# Side-chain swaps in a minibinder for an HTH LytTR-type domain

The target is a bacterial HTH LytTR-type domain-containing protein.

Target sequence: MEYIESISDPRIFFRINRQMLINRNAVITIQPYFNRKVILELKVNSEEKAIVSRLKVSLFKEWLERK

Starting binder: GEEEEEEEEDLLSIEEFLRSPRGLKAFAKNVPYIMGGVSSKESERATLRLMDFFAKQAVKNGFAKKEAKKVIKKVKKYSPKMAKEVKKFFKKYA

The predicted pose of the binder on its target:
């Protein structure tokens, strides 16, 4: 348990979909997106749209507020 | 359905994600999104721990030296200091 927590610090990292893992401080804006998803603007250019998957949206919003 | 299967994959932990070839390939592309948020000693240490685990899984899964160099180059763009550490991680597991 402790080892897993130390390698993927939940205060800092979040996997927004199956393709994208992000650092909390890389997020600039959060906007609604189709099908109850959310789209993010990131500090660094992304070749893919930074879309938070439907099942992760509630967790993502809570995660941002926990800071 | 197919969407449900993709959404279940979205629920995988970061550690489970990095144990798969797909996750390792995706992580290598995600380095800028991870490095772009490093702003403190705490975030630096957490990022290095994550990179250490990534390097271990990448070598176990046959990541080519060329691909490891691409990851190190991306890290170097943000922090030459951290890039040296990540290079050490890859050497450790090679």
């Amino acid at each position: 348990m402790e080892y897993i927590e130390s390698i993927s610090d939940p205060r800092i990292f979040f996997r927004i979909n199956r393709q994208m893992l992000i650092n909390r401080n890389a997020v600039i804006t959060i906007q609604p997106y189709f099908n109850r998803k959310v789209i993010l603007e990131l500090k660094v250019n992304s070749e893919e749209k930074a879309i938070v998957s439907r099942l992760k949206v509630s967790l993502f919003k809570e995660w941002l507020e926990r800071k | 359905g197919e969407e449900e299967e993709e959404e279940e994959e979205d629920l995988l932990s970061i550690e489970e994600f990095l144990r798969s070839p797909r996750g390792l390939k995706a992580f290598a592309k995600n380095v800028p999104y991870i490095m772009g948020g490093v702003s403190s000693k705490e975030s630096e240490r957490a990022t290095l721990r994550l990179m250490d685990f990534f390097a271990k899984q990448a070598v176990k899964n046959g990541f080519a030296k060329k691909e490891a160099k691409k990851v190190i180059k991306k890290v170097k763009k943000y922090s030459p200091k951290m890039a040296k550490e990540v290079k050490k991680f890859f050497k450790k597991y090679a």

All structures and binding effects here were computed, not measured, and may be mistaken.

## Trial 1

The first swap was E3I, in binder helix 1, where the glutamate made no consistent target contact. Predicted affinity was about the same. Isoleucine found no partner either, and the starting design remained the reference, meaning the best design so far.

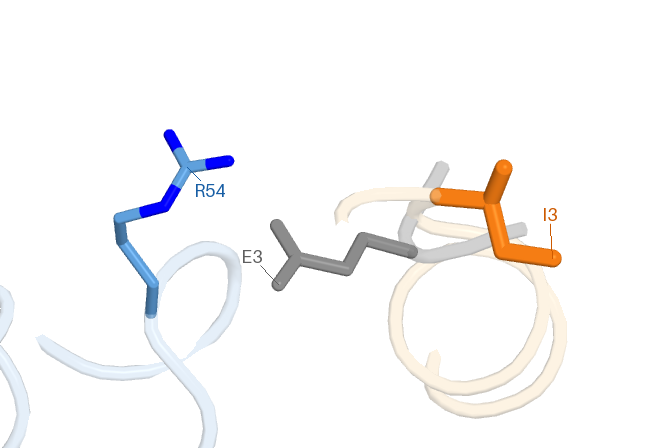
E3I near target R54, with the old side chain gray, the new one orange and the target blue. Each close-up shows one of several predicted models, with close polar atoms joined by dashes; the text counts only contacts that most of the models share.

## Trial 2

This trial paired L12I, in a loop whose backbone hydrogen-bonded to target R15, with P32F, where a helix 3 proline lay against target V44. Predicted binding held steady, so neither was kept. Both contacts survived. Binder Y33 gained a hydrogen bond to the backbone of target E48 while binder S39 lost one to target N25, perhaps an even trade.

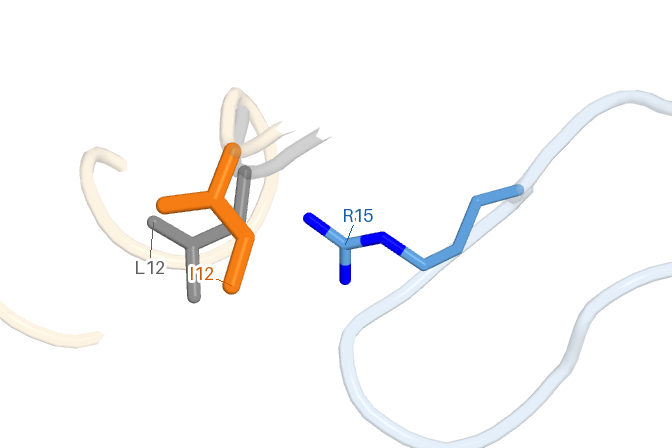
L12I beside target R15.

## Trial 3

A26S changed a helix 3 alanine that only grazed target Q19. Predicted affinity hardly moved. Serine sat more snugly against Q19, apparently to little benefit, and was dropped.

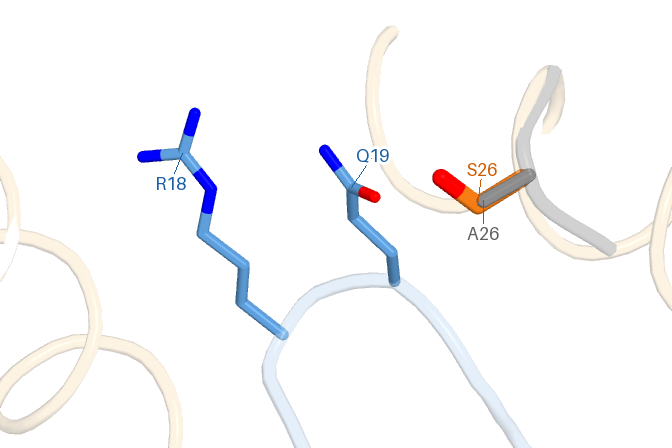
A26S with target R18 and Q19.

## Trial 4

Binder N30, in helix 3, hydrogen-bonded to the backbone of target Q19 and rested on target M20. The swap N30S was predicted to boost binding, and this became the reference.

Serine kept the Q19 bond, added one to the backbone of target L21, and leaned on L21 instead of M20. The shorter side chain probably fitted better against this strand's backbone, outweighing a lost contact between binder Y33 and target V44.

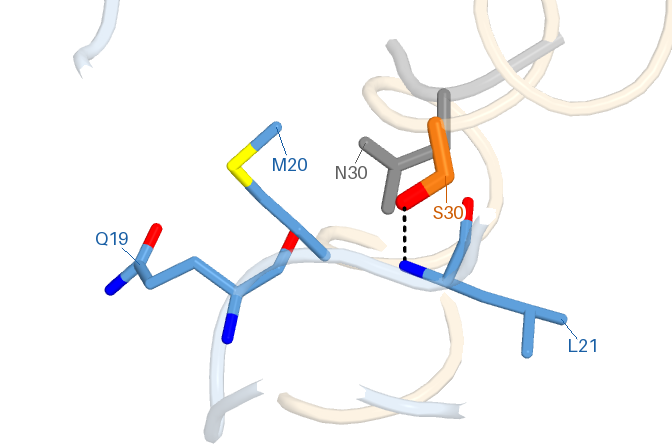
N30S with target Q19, M20 and L21.

## Trial 5

L12M revisited the binder loop residue whose backbone bonded to target R15. Predicted affinity stayed level, and leucine was retained. The bond persisted, as it had with isoleucine, which made sense for a contact that did not involve the side chain.

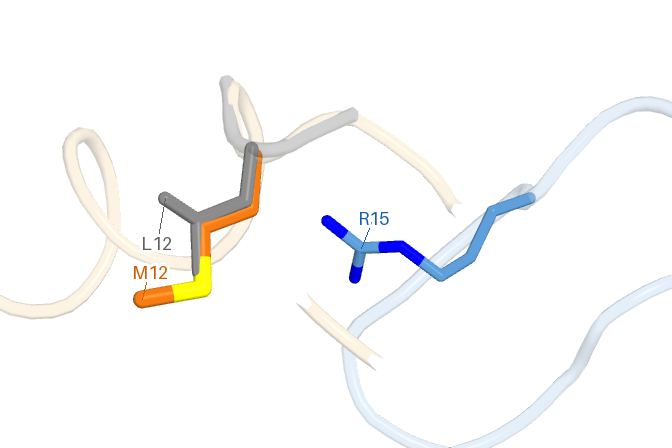
L12M beside target R15.

## Trial 6

V38P replaced a loop valine that brushed target N23, while L50V shortened a helix 4 leucine nestled against target I7, S8 and F13. The pair was predicted to bind more weakly and was discarded.

The complex could not be modelled reliably, leaving the new contacts unknown. Proline may have strained the loop, or valine may have fallen short of the hydrophobic patch, but the two effects could not be separated.

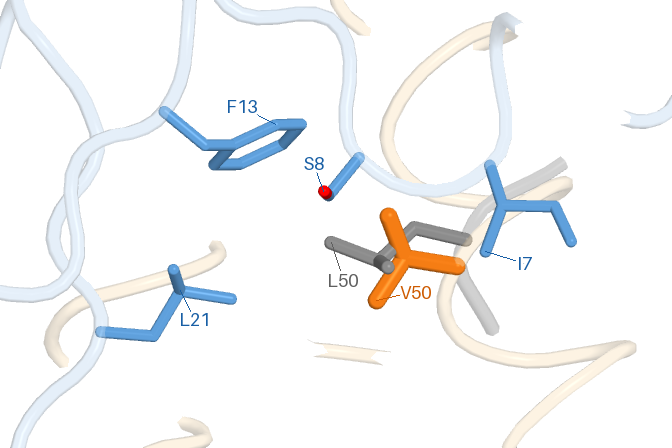
L50V with target I7, S8, F13 and L21.

## Trial 7

In the reference, E6 of binder helix 1 lay along target R18. With E6S, predicted affinity was essentially unchanged. Serine touched and hydrogen-bonded to R18, suggesting that a negative charge was dispensable here. The reference stood.

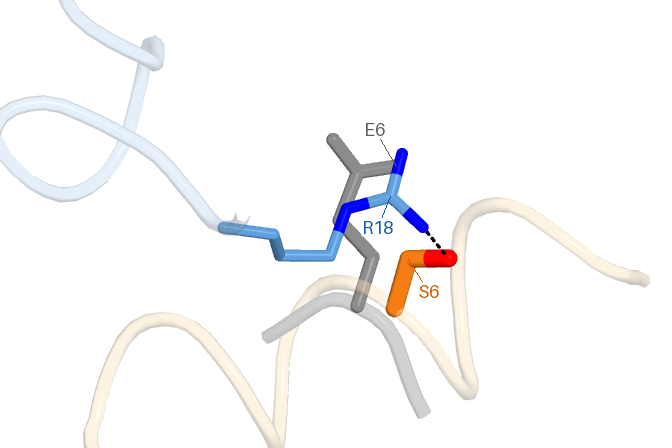
E6S beside target R18.

## Trial 8

E6D shortened the same glutamate next to target R18. It was predicted to bind about as tightly and was not adopted. Aspartate formed a salt bridge with R18, but such pairs often gain little over interacting with water, which might explain why all three residues performed alike.

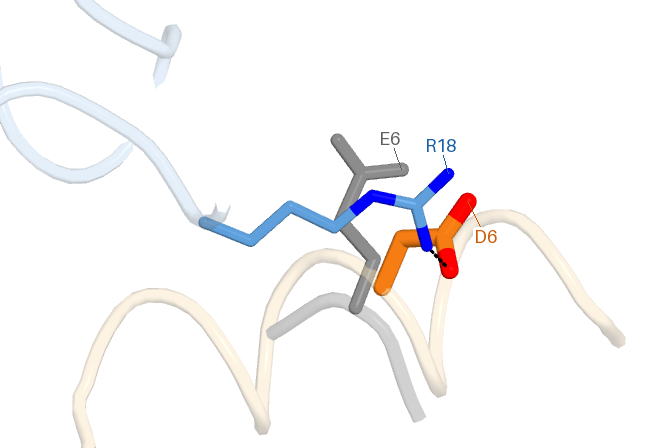
E6D beside target R18.

## Trial 9

G36S added a side chain to a helix 3 glycine in glancing contact with target K43 and V44. Predicted affinity was much higher, making this the new reference.

The contacts did not explain the gain: serine only skimmed those residues and target A26, while binder E7 lost its contact with target L55. Possibly, replacing a flexible glycine steadied the end of the helix.

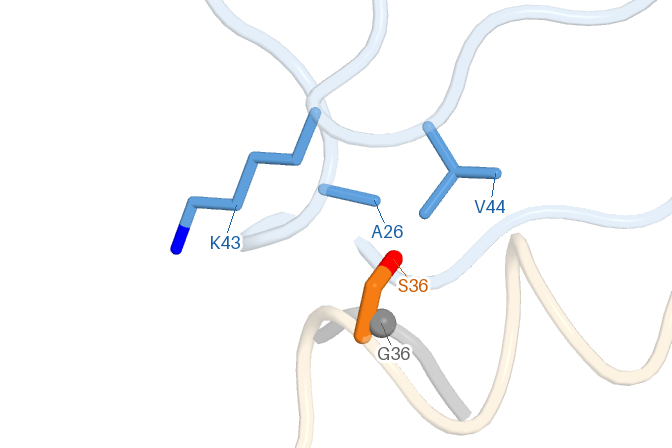
G36S with target A26, K43 and V44.

## Trial 10

Binder E5, in helix 1, formed a salt bridge with target R18, and the swap here was E5W. Predicted binding was little altered, so glutamate stayed. Tryptophan hardly reached R18, but binder E7 picked up a salt bridge to target R54 and contact with target L55, which may have compensated.

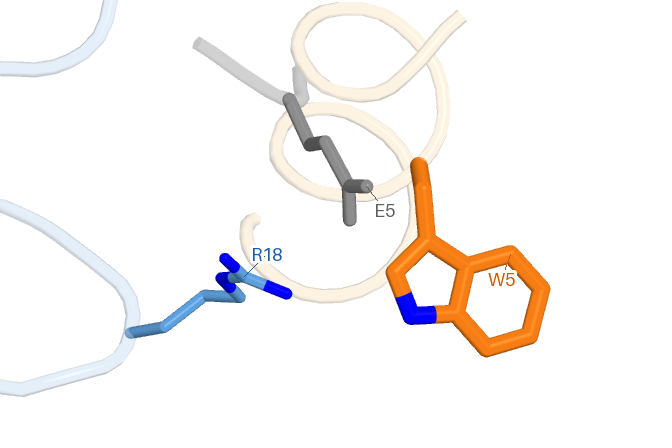
E5W near target R18, with the old binder laid onto the new pose.

## Trial 11

A64S altered a binder loop alanine with no lasting target contact. It was predicted to leave binding much as it was. Serine also stayed clear of the target and was not kept.

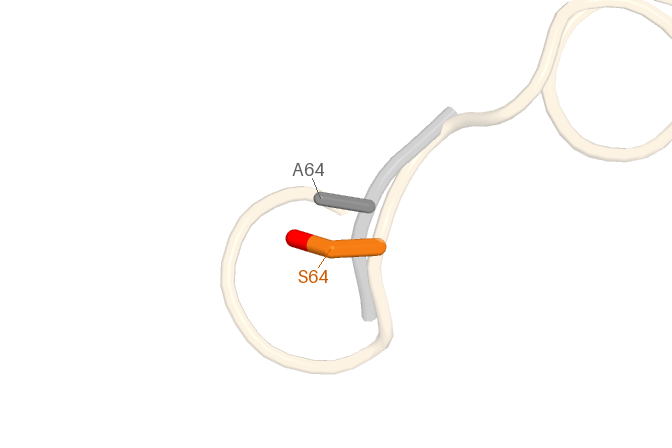
A64S, with no target residue close enough to draw.

## Trial 12

S43D put an acid in binder helix 4, where serine lightly touched target I12. Predicted affinity was comparable, and the reference held. Aspartate hydrogen-bonded to target N25, perhaps only repaying the cost of shedding water.

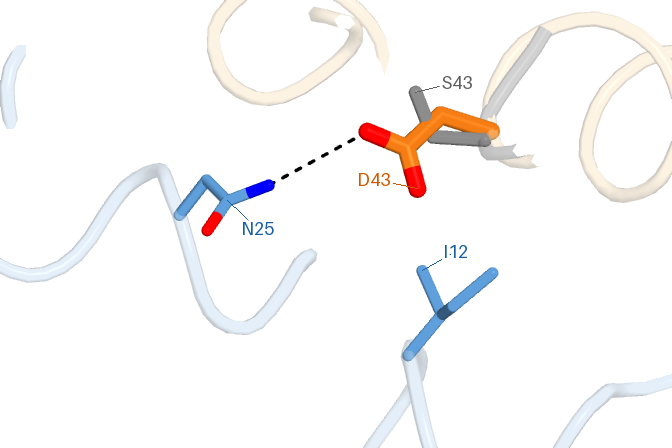
S43D with target I12 and N25.

## Trial 13

V38S changed, on its own, the binder loop valine at the edge of target N23. This was predicted to diminish binding sharply, so valine stayed.

Serine made no stable target contact, and neighboring binder S39 lost its hydrogen bond to target N25, although binder E7 regained target L55. That bond had also vanished in trial 2 without a net penalty, so it was probably not the whole cause. Valine may have held the loop in shape, which would also fit the result with proline in trial 6.

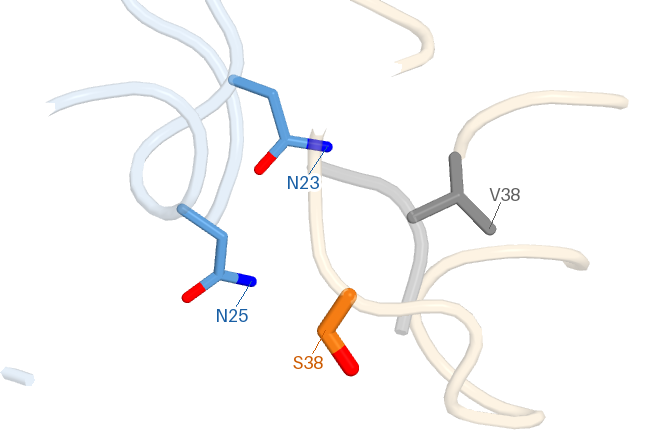
V38S with target N23 and N25.

## Trial 14

P21R in helix 3 came with V59I in helix 4, and neither original residue regularly touched the target. Predicted affinity remained similar. The replacements made no steady contacts either, and both were dropped.

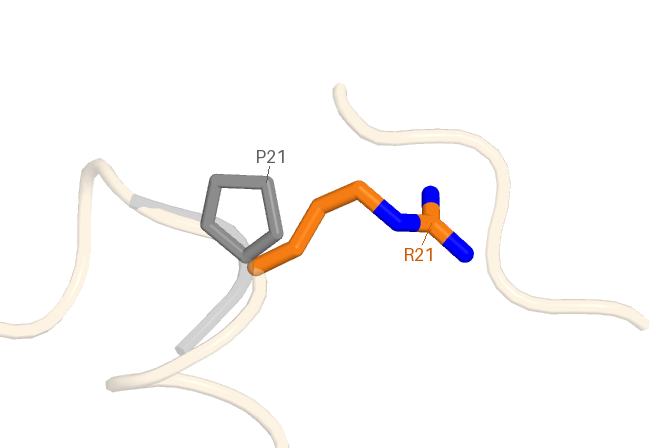
P21R, with no target residue near enough to show.

## Trial 15

F17W enlarged a helix 2 ring lying against target R15 and R18, and S39E replaced the loop serine that hydrogen-bonded to target N25. Together they were predicted to bind more tightly, and both entered the reference.

Tryptophan kept the arginine contacts, reached target L21 and hydrogen-bonded to the backbone of R18, using a ring NH that phenylalanine lacks. Glutamate rested against N25 and formed a salt bridge with target K43. Binder E7 also returned to target L55. Either swap could have driven the gain, since neither was tried alone.

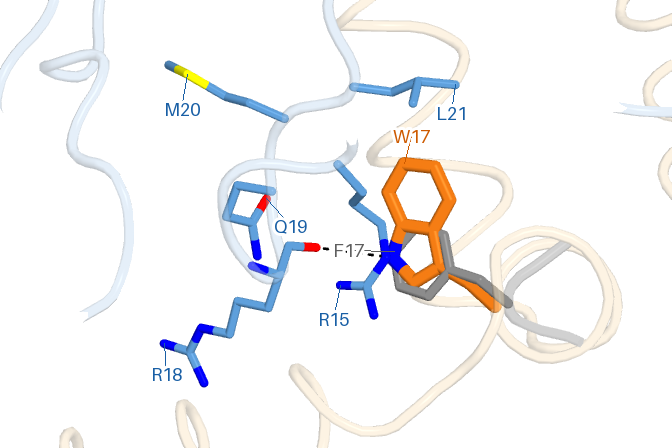
F17W with target R15, R18, Q19, M20 and L21.

## Trial 16

A68Q lengthened a helix 5 alanine that had no dependable target contact. Predicted affinity showed no real shift. Glutamine did not engage the target either and was left out.

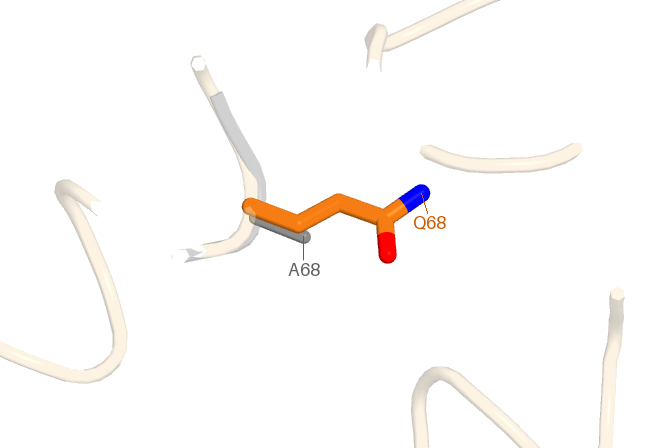
A68Q, with no target residue within drawing range.

## What the predictions favor

The best design came from trial 15 and carried F17W, N30S, G36S and S39E. Its interface was modelled with confidence, and its predicted affinity was much higher than at the start.

Final binder: GEEEEEEEEDLLSIEEWLRSPRGLKAFAKSVPYIMSGVESKESERATLRLMDFFAKQAVKNGFAKKEAKKVIKKVKKYSPKMAKEVKKFFKKYA

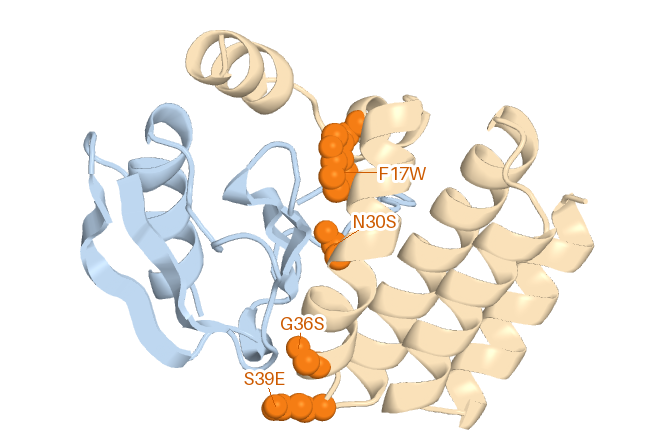
The final complex, with the target pale blue, the binder pale orange and the changed side chains as orange spheres.

The predictions favored a hydrophobic center with hydrogen bonds to the target's backbone. Binder I14, W17, F27 and I34 gathered on target L21, while binder L50 and F53 covered target I7, with L50 also reaching target F13. Binder Y33 spanned target M20, I22, L42 and V44 and paired its backbone with target N23. Most of these positions were never varied, so their importance was inferred from structure.

The clearest preferences were serine at binder position 30, bonding to the backbone of target Q19 and L21, and serine over glycine at 36. An aromatic hydrogen-bond donor at 17 and an acid at 39, facing target K43, were favored as a pair. Binder position 12 held target R15 through its backbone and accepted each aliphatic side chain tried.

The predictions argued against serine in place of binder V38, light as its target contact was, and against combining proline there with a shorter side chain at 50. Swaps away from the interface, or new polar contacts from binder positions 6 and 43, offered no predicted advantage.